# Mutating a nanobody against an MTTase N-terminal domain

The target is the MTTase N-terminal domain of tRNA-2-methylthio-N(6)-dimethylallyladenosine synthase from Opitutus terrae.

Target sequence: NRVHIKTYGCQMNERDSEAVAAMLRARGYRIVADENDCDILLLNTCSVRDAAEQKAIGKAGYLQQRKKKQPDFVLGILGCMAQNRGASLLDQLPDVDLIVGTQKFHQVPGYLDNLRA

Starting nanobody, numbered sequentially along the chain: EVQLVESGGGLVQPGGSLRLSCAASGFSSSSISIIHWVRRAPGKGEELVARIFLFSGKTYYADSVKGRFTISADISKNTAYLQMNSLRVEDTAVYYCARTEFETGLGAIYRKETHWGQGTLVTVSS

In silico complex, binder last:
Amino acid sequence: NRVHIKTYGCQMNERDSEAVAAMLRARGYRIVADENDCDILLLNTCSVRDAAEQKAIGKAGYLQQRKKKQPDFVLGILGCMAQNRGASLLDQLPDVDLIVGTQKFHQVPGYLDNLRA
Amino acid sequence: EVQLVESGGGLVQPGGSLRLSCAASGFSSSSISIIHWVRRAPGKGEELVARIFLFSGKTYYADSVKGRFTISADISKNTAYLQMNSLRVEDTAVYYCARTEFETGLGAIYRKETHWGQGTLVTVSS
């Protein structure tokens, strides 16, 4: 299936996004460049700058509406914001499917397999 | 086994009130849960009516029902409620209770299966 990874923040997040992309390709997922042409969208976020965090939350809120037209659309929040906020993100983003902190990136392919099953 | 059973539907005049109940069994107290009320009117798709986040107690309402409907939960009875006031003919629908659970652990949270009740009919008519 088609996965788009949108990275907010620092060079470290870019490296993490590349690692996640590589693991997903190894599982047969297809990484796509166009966020409008995907079944799964992962936002990799940094929480060290409040402005970047708010931008990512705003984007995620907008993306939740996509489920109305694409019921099987999967939205995930990865990275430092996911690590630091955890379940509290659900209050702001109730339709998100996956919240994965920095120490659990290796588990992302398994979580996506389960969600798509 | 998780089960959700709705009750409290019926026939009511415009301007009247009903209270729907959603009794649950089989849920773990340690899971993160969101309870939803969803309605389906004849010939229409599903409309999310209200949500309550059991983790935080926060609520959400569709614009069409805001100010008239109140969602609540009694955790000790494993029951969620939808208090419907000032009912209108357009509120006529089958109302479904649904519960979405999230698996938690060690820095990851992911959506689990959503469980649905069988629905309870609400008819608003003179």
């Amino acid at each position: 299936n088609r996965v788009h990874i949108k990275t907010y923040g620092c060079q470290m997040n870019e490296r993490d996004s590349e690692a996640v992309a590589a693991m997903l390709r190894a599982r047969g997922y297809r990484i796509v460049a166009d966020e409008n042409d995907c079944d799964i969208l992962l936002l990799n976020t940094c929480s060290v700058r409040d402005a970047a965090e708010q931008k990512a939350i705003g984007k995620a809120g907008y993306l939740q509406q996509r489920k109305k037209k694409q019921p099987d659309f999967v939205l995930g929040i990865l990275g430092c914001m996911a690590q630091n906020r955890g379940a509290s993100l659900l209050d702001q983003l109730p339709d998100v499917d996956l919240i994965v902190g920095t120490q659990k990136f290796h588990q992302v392919p398994g979580y996506l397999d389960n969600l798509r099953a | 086994e998780v089960q959700l059973v709705e009750s409290g539907g019926g026939l009511v005049q415009p301007g009247g009130s009903l209270r729907l109940s959603c009794a649950a069994s089989g849920f773990s107290s340690s899971s993160i849960s969101i309870i939803h009320w969803v309605r389906r009117a004849p010939g229409k798709g599903e409309e999310l009516v209200a949500r309550i986040f059991l983790f935080s107690g926060k609520t959400y309402y569709a614009d069409s029902v805001k100010g008239r409907f109140t969602i609540s939960a009694d955790i000790s009875k494993n029951t969620a409620y939808l208090q419907m006031n000032s009912l209108r003919v357009e509120d006529t629908a089958v109302y479904y209770c649904a519960r979405t659970e999230f698996e938690t652990g060690l820095g990851a949270i992911y959506r689990k299966e959503t469980h649905w009740g069988q629905g309870t009919l609400v008819t608003v008519s003179s």

All structures and binding effects here are computed rather than measured, so they may be mistaken.

## Step 1

What does Phe102→Leu + Gly105→Tyr do in the binder's CDR3?

Prediction: A predicted loss, so the starting design remains the baseline. Phe102 rested against target Leu90, while Gly105 had no lasting contact. The mutant cannot be placed reliably, leaving the cause unclear.

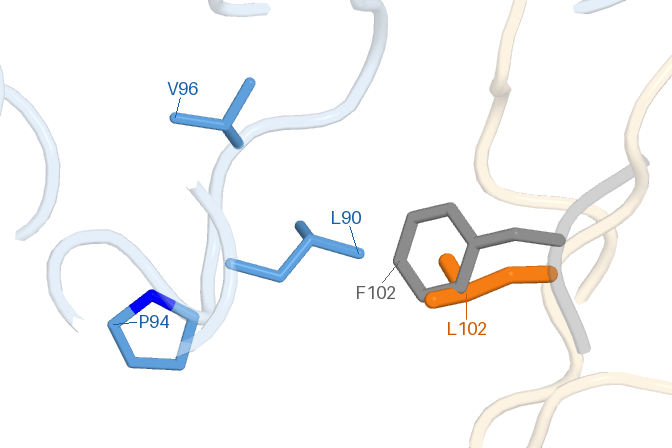
Phe102→Leu near target Leu90, Pro94 and Val96, with the old side chain gray, the new one orange and target residues blue. In every panel, a dashed line is a polar contact in that particular model; only those that persist from model to model count as bonds in the text.

## Step 2

How does Tyr110→Ile + Arg111→Lys fare in CDR3?

Prediction: Predicted binding is improved, and this becomes the baseline. Ile110 keeps the contact with target Tyr111 and adds target Leu98 and Leu115, suggesting a good hydrophobic fit. Lys111 gives up arginine's side-chain hydrogen bonds to the target backbone and sits near the positive target Lys67, but retains the salt bridge to target Asp97.

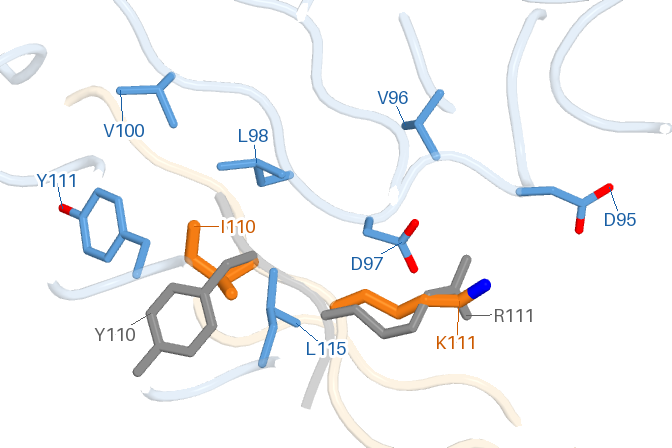
Tyr110→Ile + Arg111→Lys beside target Asp97, Leu98, Tyr111 and Leu115.

## Step 3

What follows from Ile34→Phe + Gly105→Leu + Leu106→Gly in CDR1 and CDR3?

Prediction: A large predicted gain, and all three are carried forward. Phe34 reaches target Leu90 as well as Pro94, Leu105 meets target Tyr111, and position 106 still only grazes target Lys104. The added nonpolar packing may outweigh the losses, which include binder Arg51's salt bridge to target Asp95.

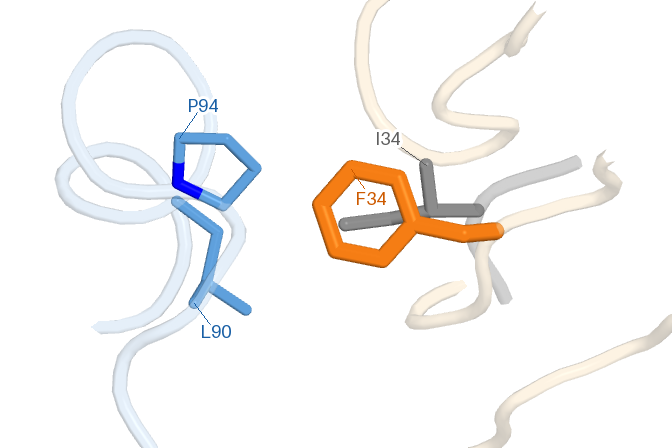
Ile34→Phe beside target Leu90 and Pro94.

## Step 4

What happens with Phe34→Val + Phe53→Ile + Ile109→Val, one in each CDR?

Prediction: This design is predicted to bind more weakly and is dropped. Positions 34 and 53 both lose target Leu90, and Val109 trades target Gly86 for Ile99. The smaller side chains probably cover the hydrophobic surface less well.

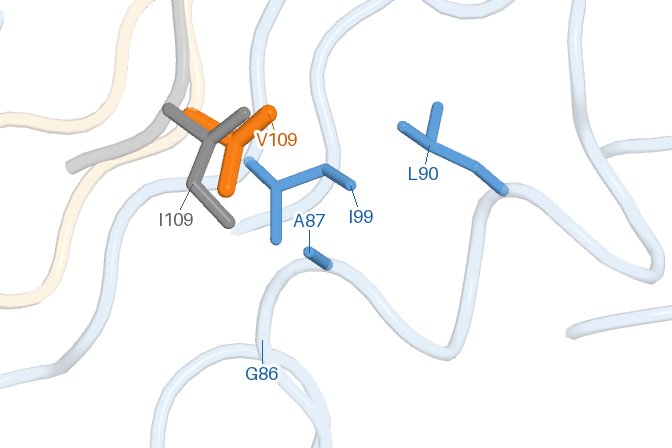
Ile109→Val near target Gly86, Ala87 and Ile99.

## Step 5

How does Arg51→Leu + Lys111→Tyr, in CDR2 and CDR3, affect binding?

Prediction: Predicted binding is greatly reduced, and the baseline stands. Leu51 lets go of target Pro94, and binder Phe34 loses its packing too. The new tyrosine finds other neighbors, including target Leu63 and Leu115, but these apparently cannot offset the lost packing and salt bridge to target Asp97.

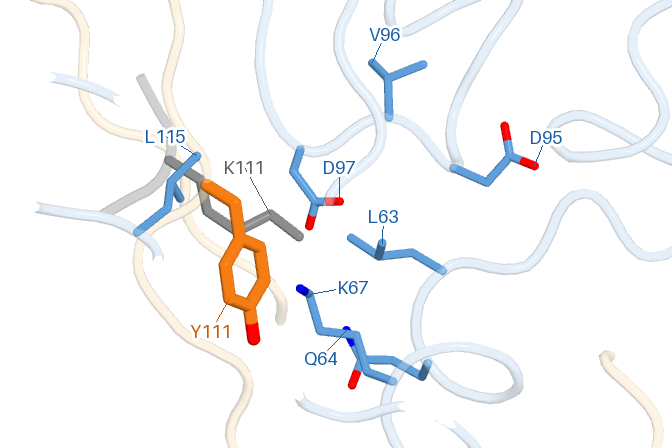
Lys111→Tyr among target Leu63, Lys67, Asp97 and Leu115.

## Step 6

What about Ser56→Asn + Ile109→Tyr + Ile110→Val in CDR2 and CDR3?

Prediction: The set is predicted to be neutral and is not kept. Asn56 still hydrogen-bonds to target Asp91, Tyr109 preserves the backbone pairing with target Ile99, and Val110 touches the same residues as isoleucine. Each replacement seems able to do its predecessor's job.

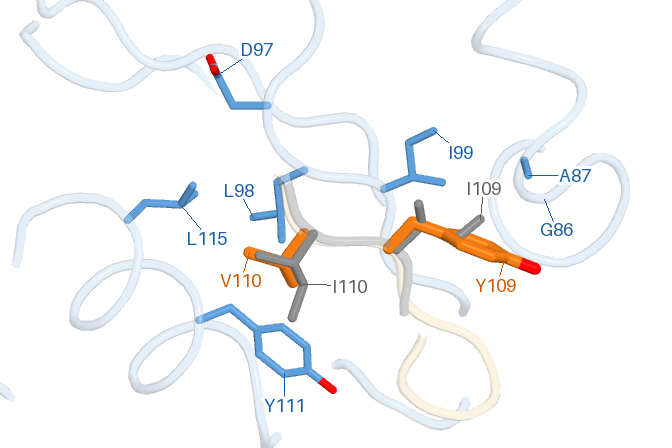
Ile109→Tyr + Ile110→Val near target Ala87, Leu98, Ile99 and Tyr111.

## Step 7

What does Phe55→Tyr + Lys58→Arg do in CDR2?

Prediction: Predicted binding is essentially unchanged, and the baseline stays. Tyr55 holds target Ala87 but loses Ser88, while Arg58 lies against target Asp91 without lysine's hydrogen bond to its backbone. These conservative swaps appear to preserve enough packing.

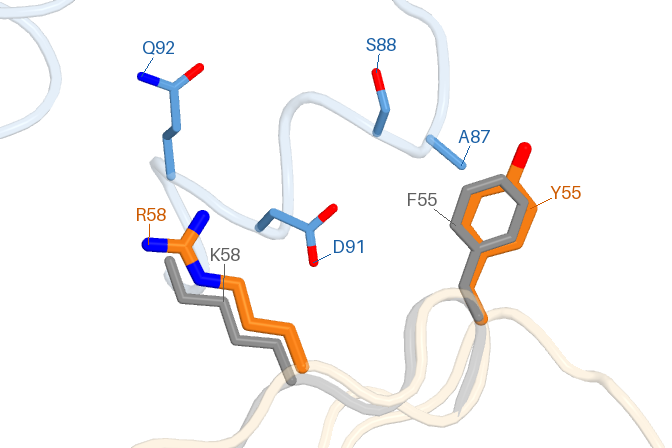
Phe55→Tyr + Lys58→Arg beside target Ala87, Ser88 and Asp91.

## Step 8

How does Phe102→Tyr + Lys112→Arg fare in CDR3?

Prediction: A slight predicted gain makes this the baseline. Tyr102 stays on target Leu90 and adds hydrogen bonds to the backbone of target Pro94 and Val96. Arg112 hydrogen-bonds to target Asn114, where lysine had no stable partner. Either mutation could contribute.

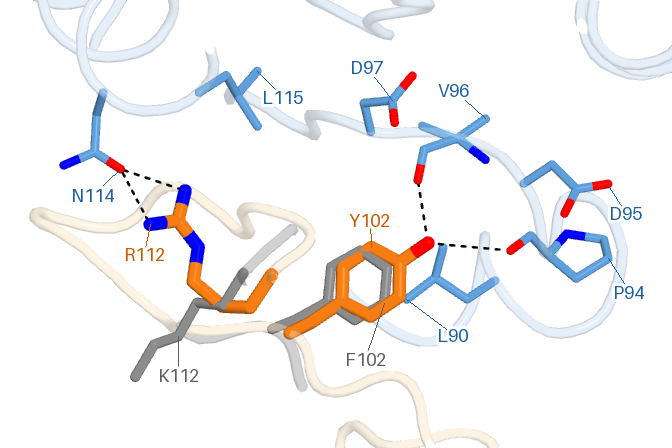
Phe102→Tyr + Lys112→Arg with target Leu90, Pro94, Val96 and Asn114.

## Step 9

What comes of Phe55→Leu + Tyr102→Phe in CDR2 and CDR3?

Prediction: The pair is predicted to be slightly deleterious and is set aside. Leu55 loses target Ser88 and only brushes Ala87. Phe102 cannot hydrogen-bond to the backbone of target Pro94 and Val96, consistent with a modest role for the tyrosine hydroxyl.

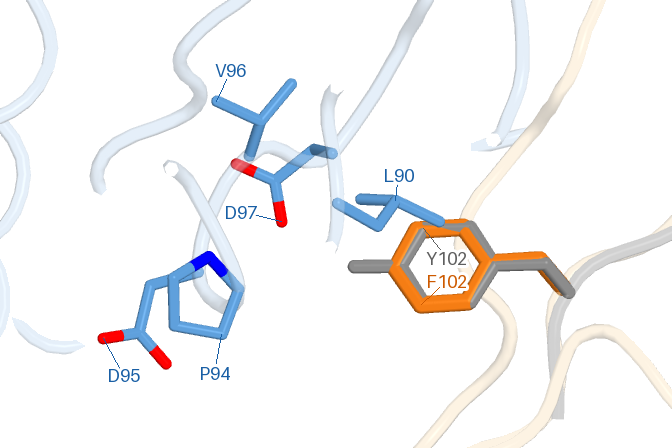
Tyr102→Phe near target Leu90, Pro94 and Val96.

## Step 10

What is the effect of Phe53→Leu + Ala108→Val in CDR2 and CDR3?

Prediction: A large predicted loss, so neither is kept. Leu53 retains target Leu90 and Asp91, and Val108 adds target Val100 and Lys104, yet binder Ile32, Lys58 and Leu105 each lose an interaction. Valine's bulk may shift the binder, though the contacts do not explain so large an effect.

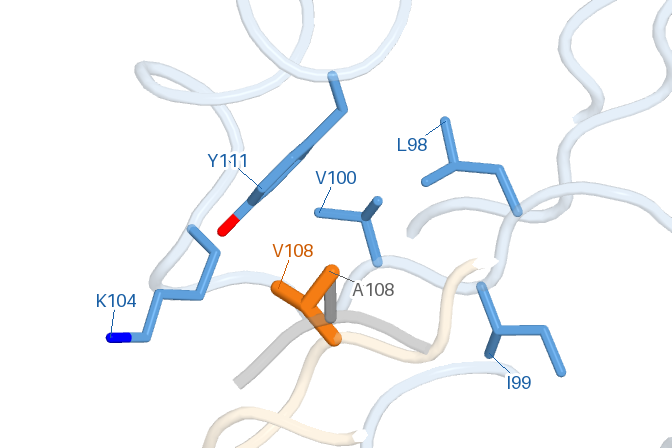
Ala108→Val among target Val100, Lys104 and Tyr111.

## Step 11

What happens when CDR3 takes Gly106→Glu + Ile110→Arg?

Prediction: Predicted binding is about the same, leaving the baseline in place. Glu106 trades a backbone hydrogen bond to target Tyr111 for a salt bridge with target Lys104. Arg110 keeps isoleucine's partners, plausibly through its aliphatic stem, while binder Arg112 loses its bond to target Asn114. The changes may cancel.

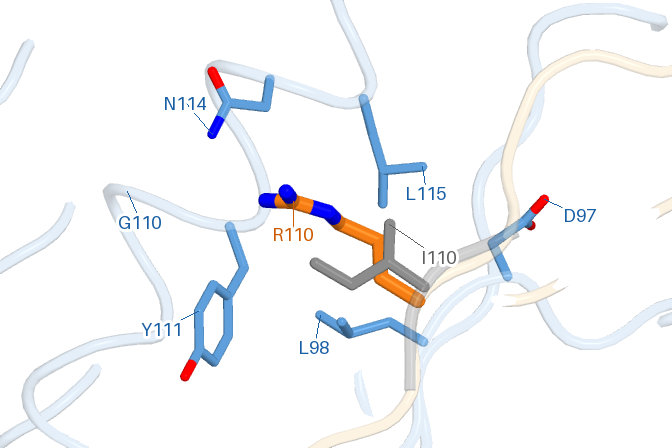
Ile110→Arg beside target Leu98, Tyr111, Asn114 and Leu115.

## Step 12

How does Phe53→Leu + Phe55→Arg + Lys58→Thr fare in CDR2?

Prediction: These mutations are predicted to be neutral together and are not adopted. Leu53 keeps the same neighbors, while target Asp91 gains a salt bridge from Arg55 and a hydrogen bond from Thr58. Leucine at 53 thus seems tolerable, at least in this company.

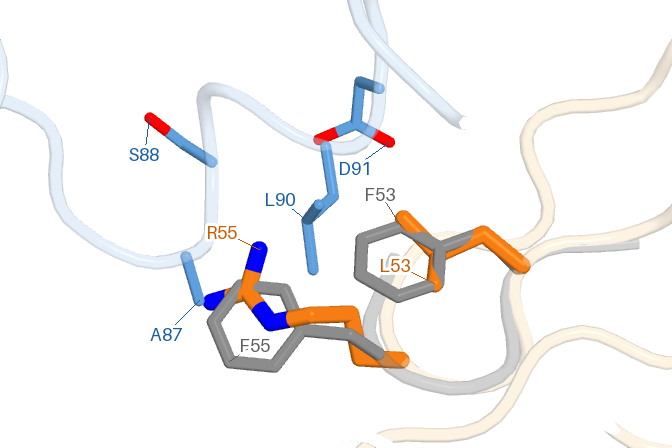
Phe53→Leu + Phe55→Arg near target Ala87, Leu90 and Asp91.

## Step 13

What does Ser56→Arg + Lys111→Tyr do in CDR2 and CDR3?

Prediction: Predicted binding is reduced, so the baseline holds. Arg56 forms a salt bridge with target Asp91, but position 111 loses its bridge to target Asp97, and binder Leu105 no longer packs against target Tyr111. As in step 5, the charge at binder position 111 may be missed.

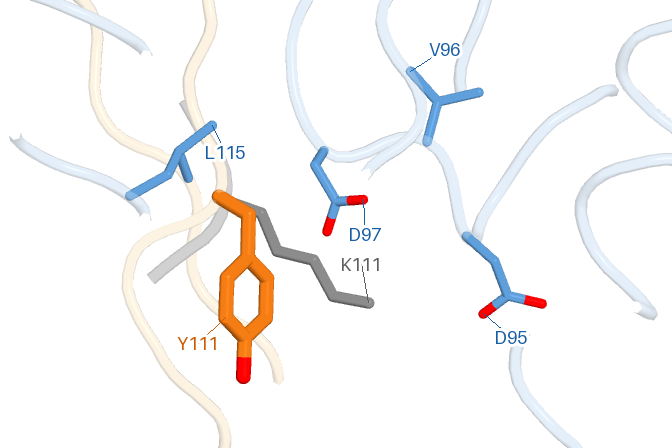
Lys111→Tyr beside target Asp97 and Leu115.

## Step 14

What follows from Tyr102→Ile + Ile110→Leu in CDR3?

Prediction: The mutant is predicted to bind more weakly and is discarded. Ile102 touches target Leu90 but lacks tyrosine's hydrogen bonds, and Leu110 exchanges target Tyr111 for Asn114. Either could be responsible.

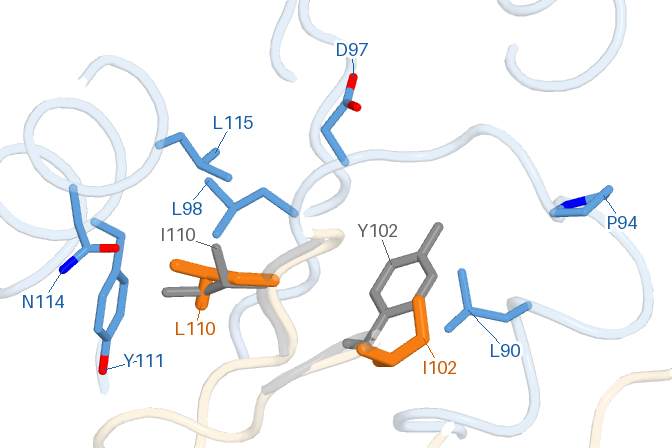
Tyr102→Ile + Ile110→Leu with target Leu90, Leu98, Tyr111 and Asn114.

## Step 15

What about Lys58→Arg + Ala108→Val in CDR2 and CDR3?

Prediction: A predicted loss, and the baseline is retained. Arg58 still lies against target Asp91, and Val108 again reaches target Val100 and Lys104. Since Arg58 was part of a neutral pair in step 7, valine is the likelier cause, its extra contacts perhaps reflecting crowding.

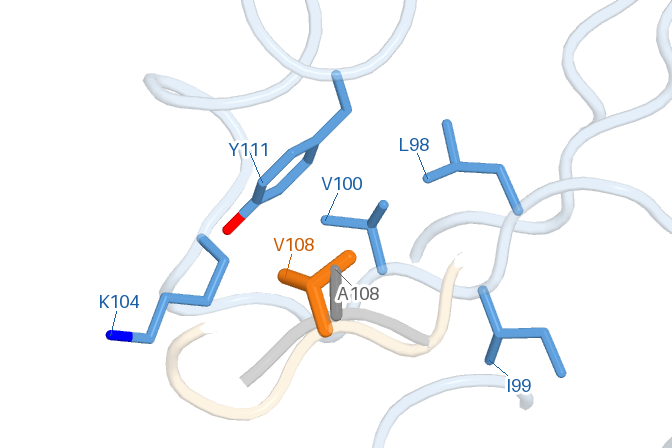
Ala108→Val near target Val100, Lys104 and Tyr111.

## Step 16

How does Phe53→Lys + Ser56→Tyr + Ile110→His, in CDR2 and CDR3, affect binding?

Prediction: The set is predicted to be strongly deleterious and is dropped. Phe53 and Ile110 covered target Leu90 and Leu98, respectively, and Ser56 hydrogen-bonded to target Asp91. The replacements may disrupt these interactions, but no dependable structure shows how.

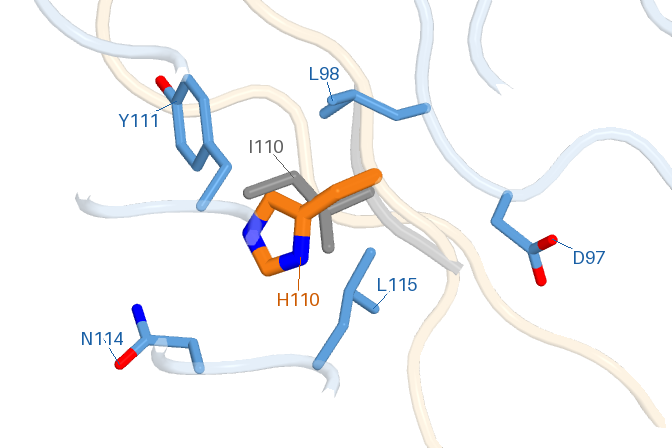
Ile110→His near target Leu98, Tyr111 and Leu115.

## Step 17

What happens with Ile32→Leu + Phe34→Ile in CDR1?

Prediction: Predicted binding is sharply reduced, and neither is kept. Leu32 only skims target Ala87, and Ile34 loses target Leu90. Binder Arg51 regains its salt bridge to target Asp95, suggesting, as in step 3, that packing matters more here.

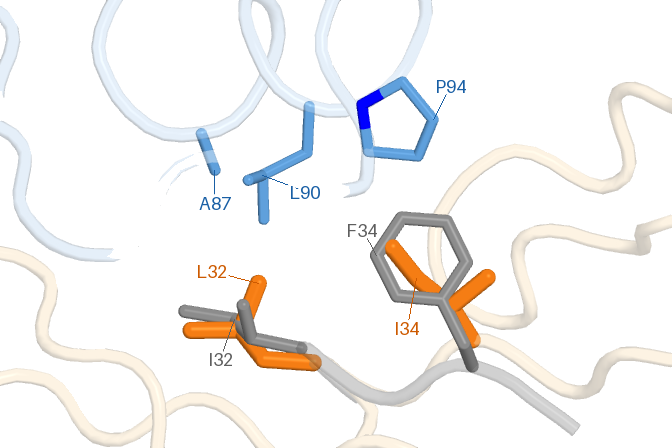
Ile32→Leu + Phe34→Ile beside target Ala87, Leu90 and Pro94.

## Step 18

What comes of Gly106→Tyr + Lys111→Ile in CDR3?

Prediction: A large predicted loss leaves the baseline as it is. Tyr106 loses glycine's backbone hydrogen bond to target Tyr111 and makes only glancing contacts. Ile111 keeps the backbone pairing with target Asp97 but cannot form the salt bridge, again hinting that charge matters.

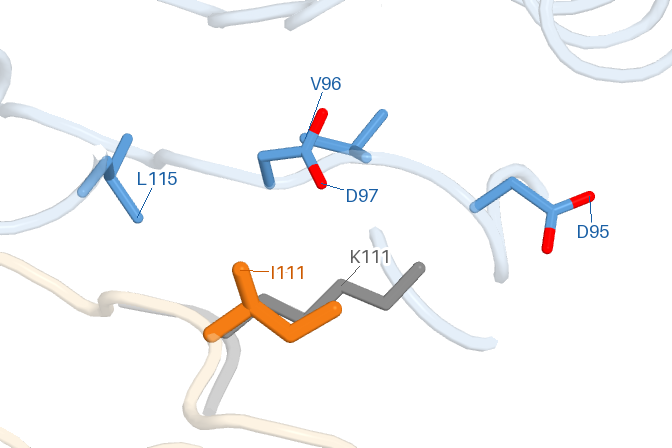
Lys111→Ile near target Asp95, Asp97 and Leu115.

## Step 19

What does Arg51→Leu + Ser56→Trp do in CDR2?

Prediction: This design is predicted to bind far more weakly and is set aside. Arg51 rested on target Pro94 and Ser56 hydrogen-bonded to target Asp91, but the mutant's placement is too uncertain to compare. Leu51, shared with step 5, and tryptophan's bulk are both suspects.

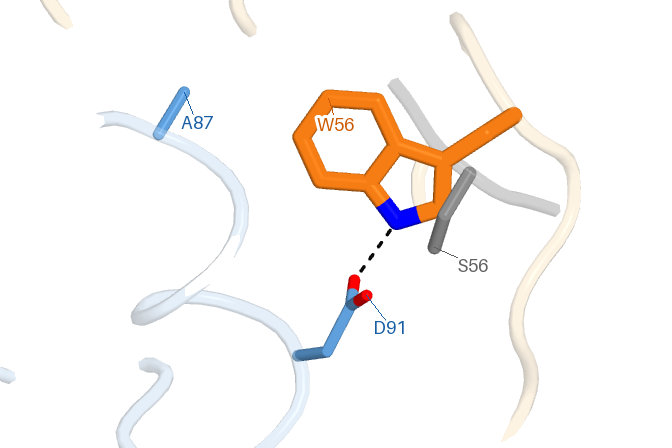
Ser56→Trp beside target Ala87 and Asp91.

## What this target wants from a binder

The best design is the baseline from step 8, predicted to bind far more tightly than the start, with a confidently modelled interface. It carries Ile34→Phe + Phe102→Tyr + Gly105→Leu + Leu106→Gly + Tyr110→Ile + Arg111→Lys + Lys112→Arg.

Final sequence: EVQLVESGGGLVQPGGSLRLSCAASGFSSSSISFIHWVRRAPGKGEELVARIFLFSGKTYYADSVKGRFTISADISKNTAYLQMNSLRVEDTAVYYCARTEYETLGGAIIKRETHWGQGTLVTVSS

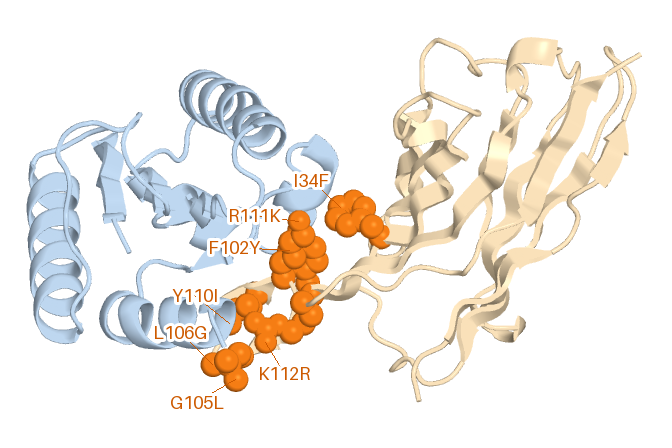
The final complex, with the target pale blue, the binder pale orange and side chains that differ from the start as orange spheres.

Because mutations always came in groups, preferences at single positions are inferences. The predictions favor aromatic cover around target Leu90 and Pro94, from binder Phe34 and Tyr102, whose hydroxyl can also bond to the target backbone. Along CDR3, where binder positions 109 and 111 pair with the backbone of target Ile99 and Asp97, they favor a small alanine at 108, aliphatic surface at 110 against target Leu98, Tyr111 and Leu115, and a positive charge at 111 for target Asp97. Binder Leu105, Gly106 and Arg112 may add support at target Tyr111 and Asn114.

In CDR2, the predictions favor keeping Arg51, a hydrophobic residue at 53 and a small hydrogen-bonding one at 56 facing target Asp91, with more freedom at 55 and 58. They disfavor designs that shrink binder position 34, enlarge 108, put an aromatic ring at 56 or remove the charge at 51 or 111, even when new contacts appear.